# Nanobody edits against quinol monooxygenase YgiN

The target is quinol monooxygenase YgiN from Celerinatantimonas: MLLAPNDTIRVIALAHAKEGQRDALKQAFIQIIDKVRQEDGCLGYQFHVDQSDPNQFLMDEIWRDQAALDKHGQTDYFLNLVKTIEPLLAEPLLVRVFSPIY

The starting nanobody, numbered sequentially rather than by an antibody scheme: QVQLQESGGGLVQPGGSLRLSCAASGSISNALYTGWYRQPPGKQREWVATISKVDYPNYADSVKGRFAISRDNAKNTVYLQMNDLKPEDTAVYYCNAQSLGRDSWGQGTQVTVSS

Predicted structure:
């Protein structure tokens, strides 16, 4: 979904694993992908690893609107993900939210 | 949007302690992270400590063992207990609440550690 409607929102979430924890971090995210993709307001959800740093991951997300993203943040599987990854992260998740402009 | 106000900064000698408070104008229980950043003189703002939505605290290496973050959701307040303070801890300390799609920042409180 390269071209999302201008009234959607795009989320980039960066997760940086502690040394030795990248496989655990990766698996924790993978386990929720299908559930997130089935959410009514989820238009895209794709997990990436940095080509130069195997401890750095990126979730590329497209949501219908802020209400959809808020609802996602309250799901039991997202809250469980947050709990699972906290000890695995070298730093807090970096989450940035964008509006399409072209 | 939540408004944040820091308090508890001041001048302290090396080895001393301070407790910072961050009062929120509304609920912070939905924030993914709530915590503290600091800006030392002439440097960029840097992460200090966060407490997650599930009450997991995390710390920058430079403050581990000396600082403790806590949260009181009933009071919509986050605390930073700073012990064994060092001159390099001198900075403006900012409270931050990060929700999905929403960031809130306080105006900052000065902490100065000097003999």
């Amino acid at each position: 979904m390269l071209l999302a409607p201008n009234d959607t929102i795009r989320v980039i979430a960066l997760a940086h694993a502690k040394e030795g924890q990248r496989d655990a971090l990766k698996q924790a995210f993978i386990q929720i992908i299908d559930k997130v993709r089935q959410e009514d307001g989820c238009l895209g959800y794709q997990f990436h690893v940095d080509q130069s740093d195997p401890n750095q991951f990126l979730m590329d997300e497209i949501w219908r609107d802020q209400a959809a993203l808020d609802k996602h943040g309250q799901t039991d599987y997202f809250l469980n993900l947050v709990k699972t990854i906290e000890p695995l992260l070298a730093e807090p998740l970096l989450v940035r939210v964008f509006s399409p402009i072209y | 949007q939540v408004q944040l106000q820091e308090s508890g900064g001041g001048l302290v000698q090396p080895g001393g302690s301070l407790r910072l408070s961050c009062a929120a104008s509304g609920s912070i229980s939905n924030a993914l992270y709530t915590g503290w950043y600091r800006q030392p003189p002439g440097k960029q703002r840097e992460w200090v400590a966060t407490i997650s939505k599930v009450d997991y605290p995390n710390y920058a290496d430079s403050v581990k063992g000396r600082f403790a973050i806590s949260r009181d959701n009933a009071k919509n307040t986050v605390y930073l207990q700073m012990n064994d303070l060092k001159p390099e801890d001198t900075a403006v300390y900012y409270c931050n609440a990060q929700s999905l799609g929403r960031d809130s920042w306080g105006q900052g409180t000065q902490v100065t550690v000097s003999s």

All structures and outcomes here are computed predictions, untested by experiment.

## L32W + Y56H

Q: What do L32W in CDR1 and Y56H in CDR2 do to the starting design?

A: The mutant underperforms badly in silico. The binder's L32 originally rests against target F78 and V82, and its Y56 against target E86 and P87. The mutant cannot be placed reliably, so its contacts are unknown and neither edit can be singled out.

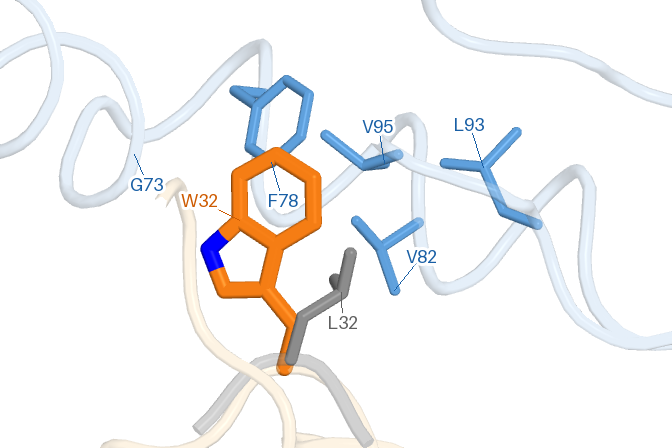
L32W near target F78 and V82, with the old side chain gray, the new one orange and target residues blue. Here and below, any dashes link polar atoms that lie close in one sampled model; the text counts only contacts that most of the models share.

## Y33L + R102I

Q: How does the starting design respond to Y33L in CDR1 plus R102I in CDR3?

A: The pair is predicted to be very damaging. Binder Y33 lies against target P92 and L93 and hydrogen-bonds to the L93 backbone, while binder R102 forms a salt bridge with target D70. Aliphatic side chains can supply neither polar interaction, which may explain why no dependable pose emerges.

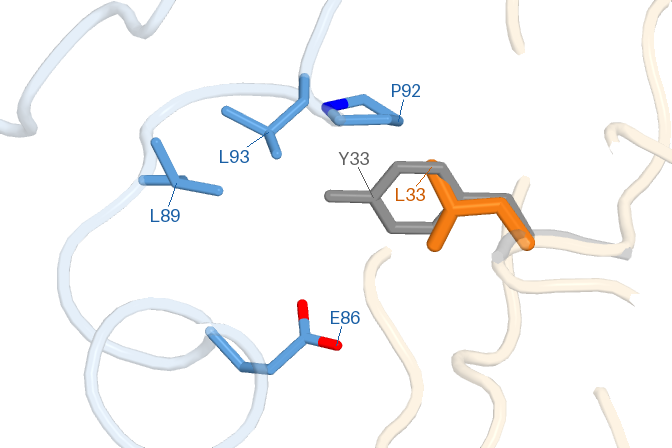
Y33L, laid onto the earlier design's pose, near target P92 and L93.

## K53H + V54E

Q: What follows from K53H + V54E, both in CDR2?

A: They are predicted to impair binding. Binder K53 hydrogen-bonds to the backbone of target G73 and touches L79, while binder V54 meets target K83. Histidine has less reach than lysine, and glutamate could be repelled by target E86, but the mutant's placement is too uncertain to check either idea.

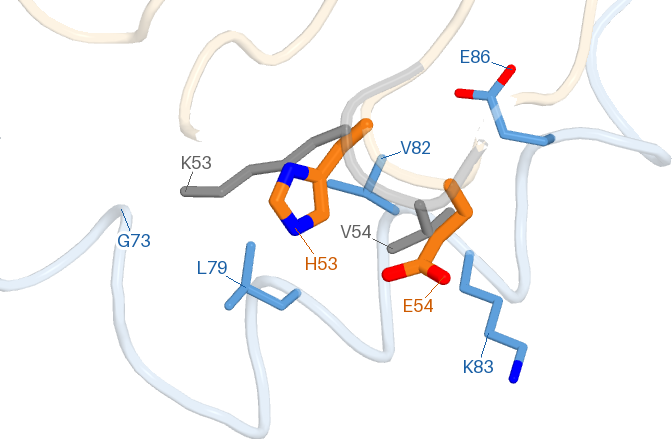
K53H and V54E with target G73, L79, K83 and E86.

## L32Y + R102M

Q: How does L32Y + R102M compare with the starting design?

A: It underperforms by a wide margin in silico. Tyrosine brings a bulky ring to where leucine meets target F78 and V82, and methionine cannot form a salt bridge with target D70. Either might matter, and there is no trustworthy pose to consult.

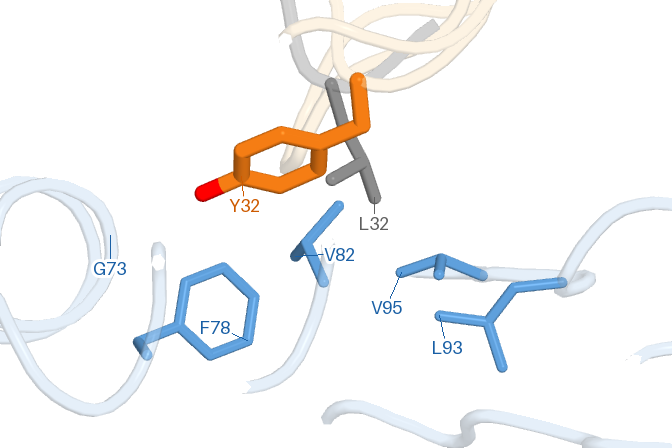
L32Y beside target F78 and V82.

## S52Q

Q: What happens with S52Q alone, in CDR2?

A: This edit is predicted to be very harmful. The binder's serine sits against target E86 and hydrogen-bonds to it, whereas the mutant has no reliable placement. Glutamine can also donate hydrogen bonds, so its extra length is the likelier problem.

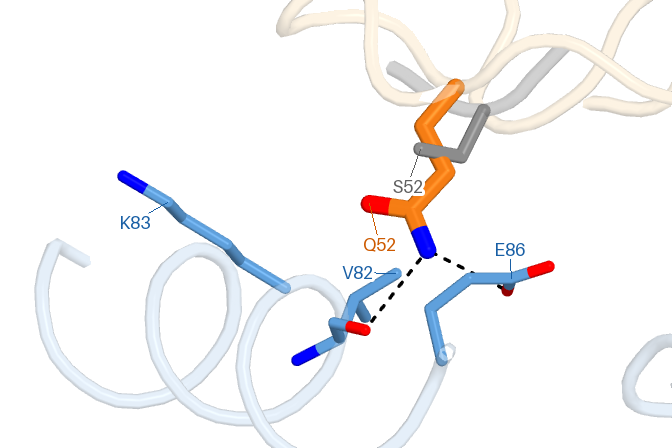
S52Q near target V82, K83 and E86.

## T50V + N58M

Q: What is the effect of T50V + N58M in CDR2?

A: The mutant strongly outperforms the starting design in silico and becomes the current lead. Binder V50 keeps threonine's contact with target P92, with a methyl replacing the hydroxyl. Binder N58 only grazed target E86 and L89, but M58 settles against L89, E91 and P92. More nonpolar contact with this target loop plausibly explains the gain, although the edits' shares are unknown.

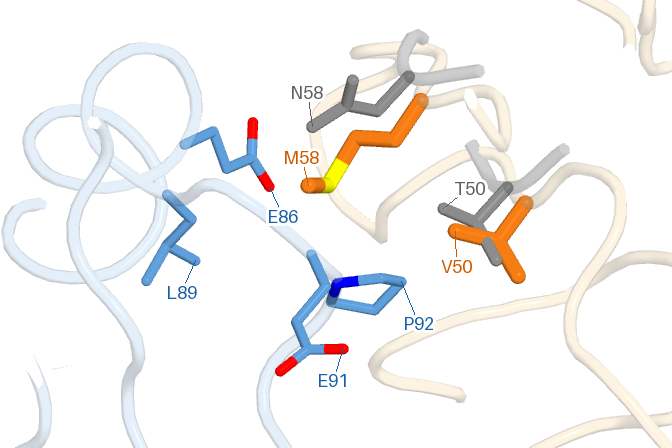
T50V and N58M beside target L89, E91 and P92.

## S52R + G101Q

Q: How does the current lead take S52R plus G101Q in CDR3?

A: The combination is predicted to impair binding severely. Binder S52 hydrogen-bonds to target E86, and binder G101 only brushes target Q66 and V97. Arginine might seem a natural partner for glutamate, yet no credible pose results. Crowding at 52 would agree with S52Q, but G101Q may contribute too.

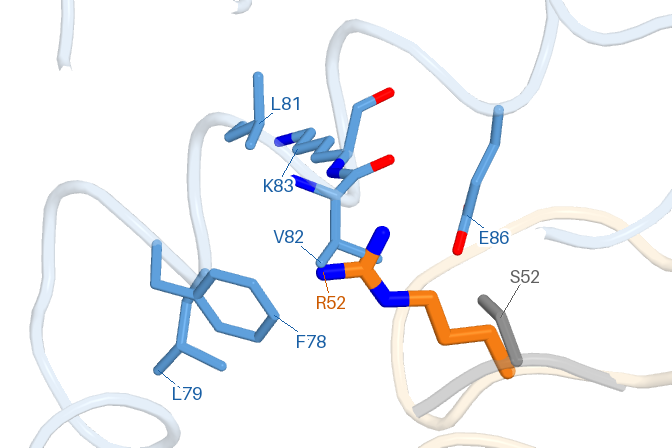
S52R, laid onto the earlier design's pose, near target V82, K83 and E86.

## V50T + S99T

Q: What if V50T restores the threonine, alongside S99T in CDR3?

A: The pair is predicted to be highly damaging. Binder T50 still touches target P92, and neither serine nor threonine at 99 engages the target steadily. However, binder M58 loses target L89 and E91. Valine may help seat the methionine, though an indirect effect of S99T remains possible.

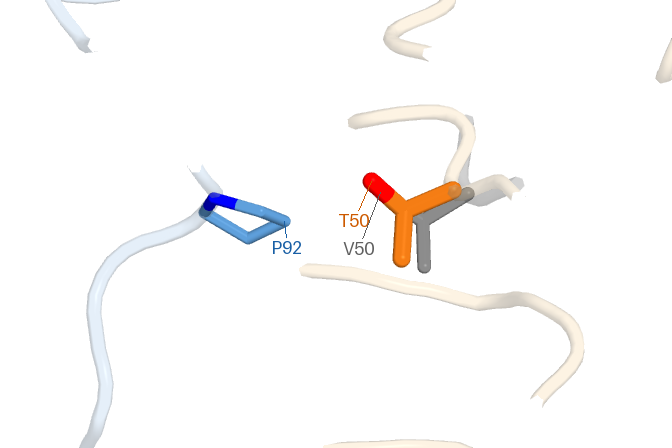
V50T next to target P92.

## Y33V + K53W

Q: Where does Y33V + K53W leave the design?

A: It underperforms the current lead heavily in silico. Binder W53 touches target L79, as lysine did. Binder V33, however, loses tyrosine's contacts with target P92 and L93, including the hydrogen bond, and binder L32 loses target V82. The contacts point toward Y33V without isolating it.

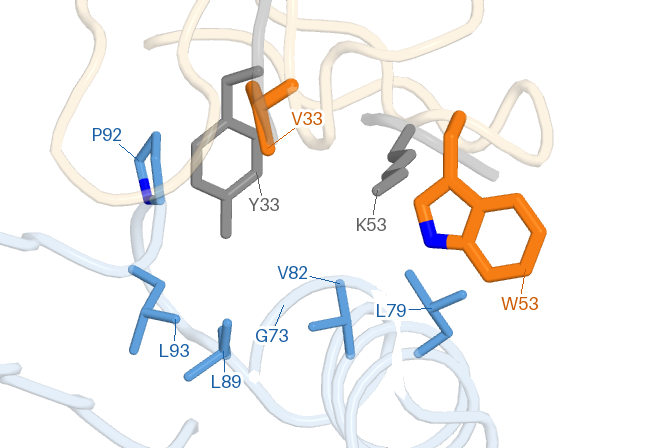
Y33V and K53W with target L79, V82, P92 and L93.

## V54N

Q: What does V54N do by itself?

A: It is predicted to be advantageous, and this mutant, retaining T50V + N58M, becomes the current lead. Asparagine preserves valine's contact with target K83 and also touches and hydrogen-bonds to target E86. Elsewhere, binder L100 gains contact with target V95. A small neutral amide seems well suited to these charged neighbors.

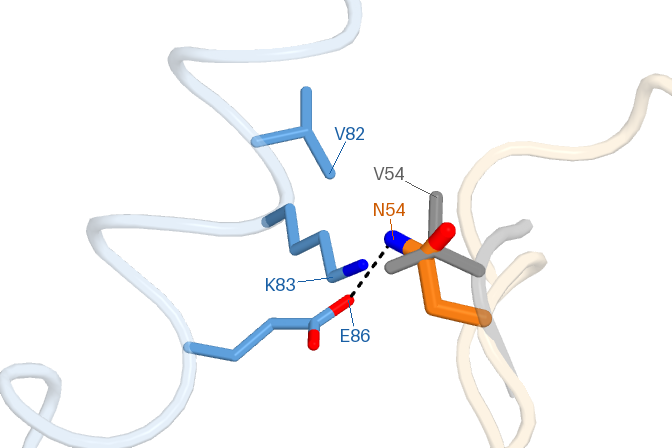
V54N beside target K83 and E86.

## K53I + G101S

Q: How does K53I + G101S fare?

A: It is predicted to be tolerated, with no real gain, so the current lead stands. Binder I53 only skims target L79 and V82, whereas lysine lay against L79. Binder S101 turns glycine's faint contacts into hydrogen bonds with target Q66 and D70 and a contact with L69. Binder Q98 gains a hydrogen bond to the target V95 backbone, but binder L100 loses its backbone bond to target Q66. Gains and losses may cancel.

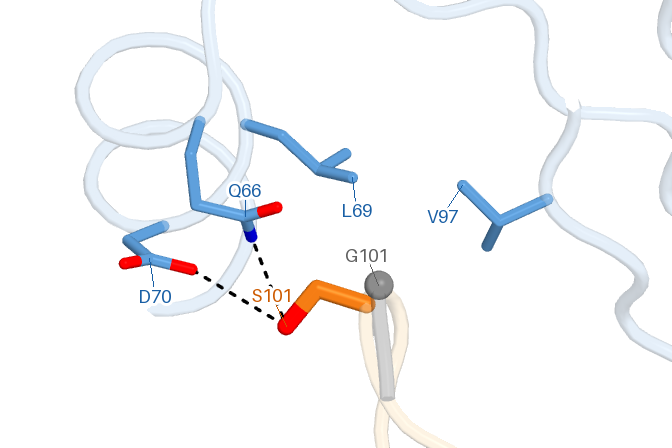
G101S near target Q66, L69 and D70.

## Y33L + Y56K

Q: What comes of replacing both tyrosines, with Y33L + Y56K?

A: The mutant is predicted to impair binding sharply. Binder L33 hardly reaches target P92 and L93 and lacks the hydrogen bond, while binder K56 keeps target E86 but loses P87. Binder L32 also slips off target V82, and binder N54 no longer nestles against K83 and E86. The broad rings may support neighboring contacts as well as their own.

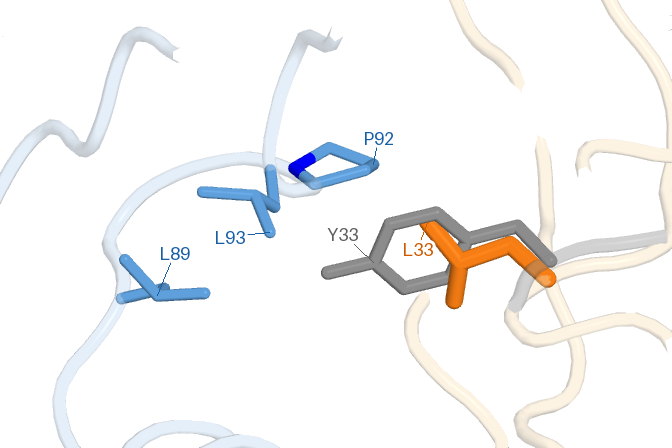
Y33L near target L89, P92 and L93.

## Y56K + L100R

Q: What about Y56K paired with L100R in CDR3?

A: This is predicted to be very harmful. Binder K56 again lacks contact with target P87. Binder L100 had fitted against target L69, F78 and V95, with its backbone hydrogen-bonded to Q66, but arginine makes only glancing contact with L69, G73, Q74 and V97. A charged group probably suits that hydrophobic patch poorly, though either edit could drive the drop.

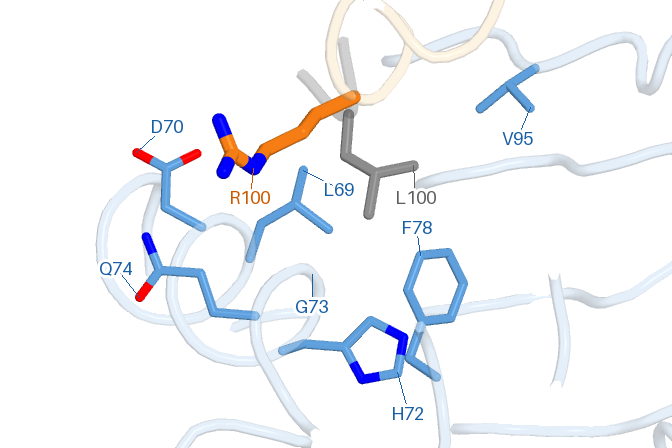
L100R near target L69, G73, Q74, F78 and V95.

## G101S

Q: What does G101S do on its own?

A: It is predicted to be harmless but no better, and is not carried forward. Serine again hydrogen-bonds to target Q66 and D70, and binder N30 gains a bond to target Q74, while binder L100 loses its backbone bond to Q66. New hydrogen bonds need not bring a net benefit, perhaps because they displace bonds to water or other residues. The similar result with K53I included suggests that edit costs little.

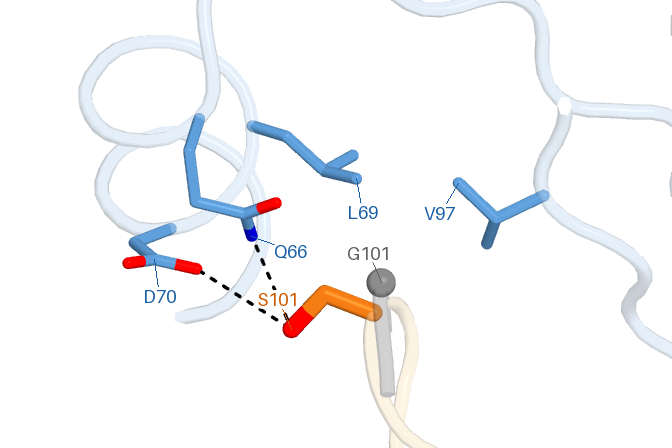
G101S with target Q66 and D70.

## Y33V + N54H

Q: How does Y33V + N54H compare with the current lead?

A: It underperforms in silico. Binder H54 keeps the contact with target K83 and the hydrogen bond to E86, though it fits less snugly against E86. Binder V33 again has no lasting target contact, and binder L32 and K53 lose target V82 and L79, respectively. Losing the tyrosine is the likelier cause, but N54H is not cleared.

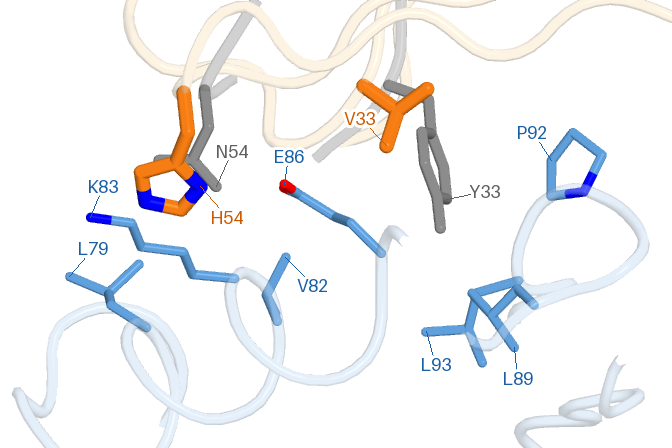
Y33V and N54H with target K83, E86, P92 and L93.

## L32R

Q: What is the result of L32R?

A: It is predicted to be tolerated, leaving the current lead in place. Arginine touches target V95 where leucine touched V82, while binder K53 loses target L79 and binder L100 loses F78. The contacts do not explain why these losses cost so little, but position 32 apparently need not be hydrophobic.

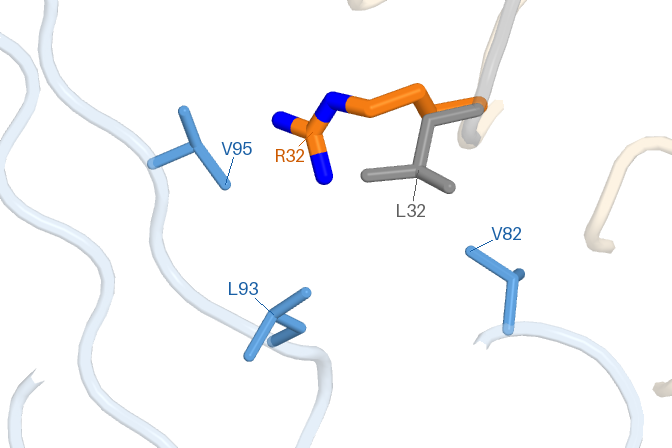
L32R near target V82, L93 and V95.

## The best design and what the target wants

The best design carries T50V + V54N + N58M, greatly outperforms the start in silico and has a confidently predicted interface: QVQLQESGGGLVQPGGSLRLSCAASGSISNALYTGWYRQPPGKQREWVAVISKNDYPMYADSVKGRFAISRDNAKNTVYLQMNDLKPEDTAVYYCNAQSLGRDSWGQGTQVTVSS

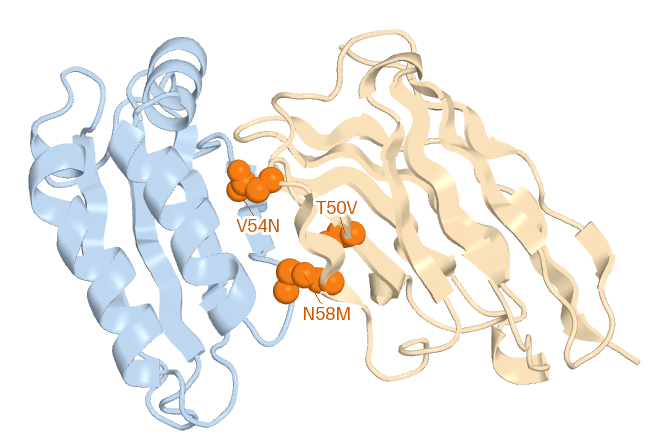
The whole final complex, with the target pale blue, the binder pale orange and side chains that differ from the start as orange spheres.

The predictions favor covering the target's L89 to L93 stretch with nonpolar and aromatic side chains: binder V50 and M58, framework W47 against E91 and P92, and Y33, which also hydrogen-bonds to the L93 backbone. At target E86, they favor compact, neutral hydrogen-bond donors, namely binder S52 and N54, with Y56 covering E86 and P87. Binder L100 supplies a hydrophobic partner for target L69, F78 and V95.

Binder positions 32, 53 and 101 look more permissive, accepting arginine, isoleucine and serine, respectively, without predicted gain. The clearest thing to avoid is a longer side chain at 52. Replacing Y33, Y56, L100 or R102, reverting V50, or putting an aromatic ring at 32 also looks risky, although those warnings rest on paired edits.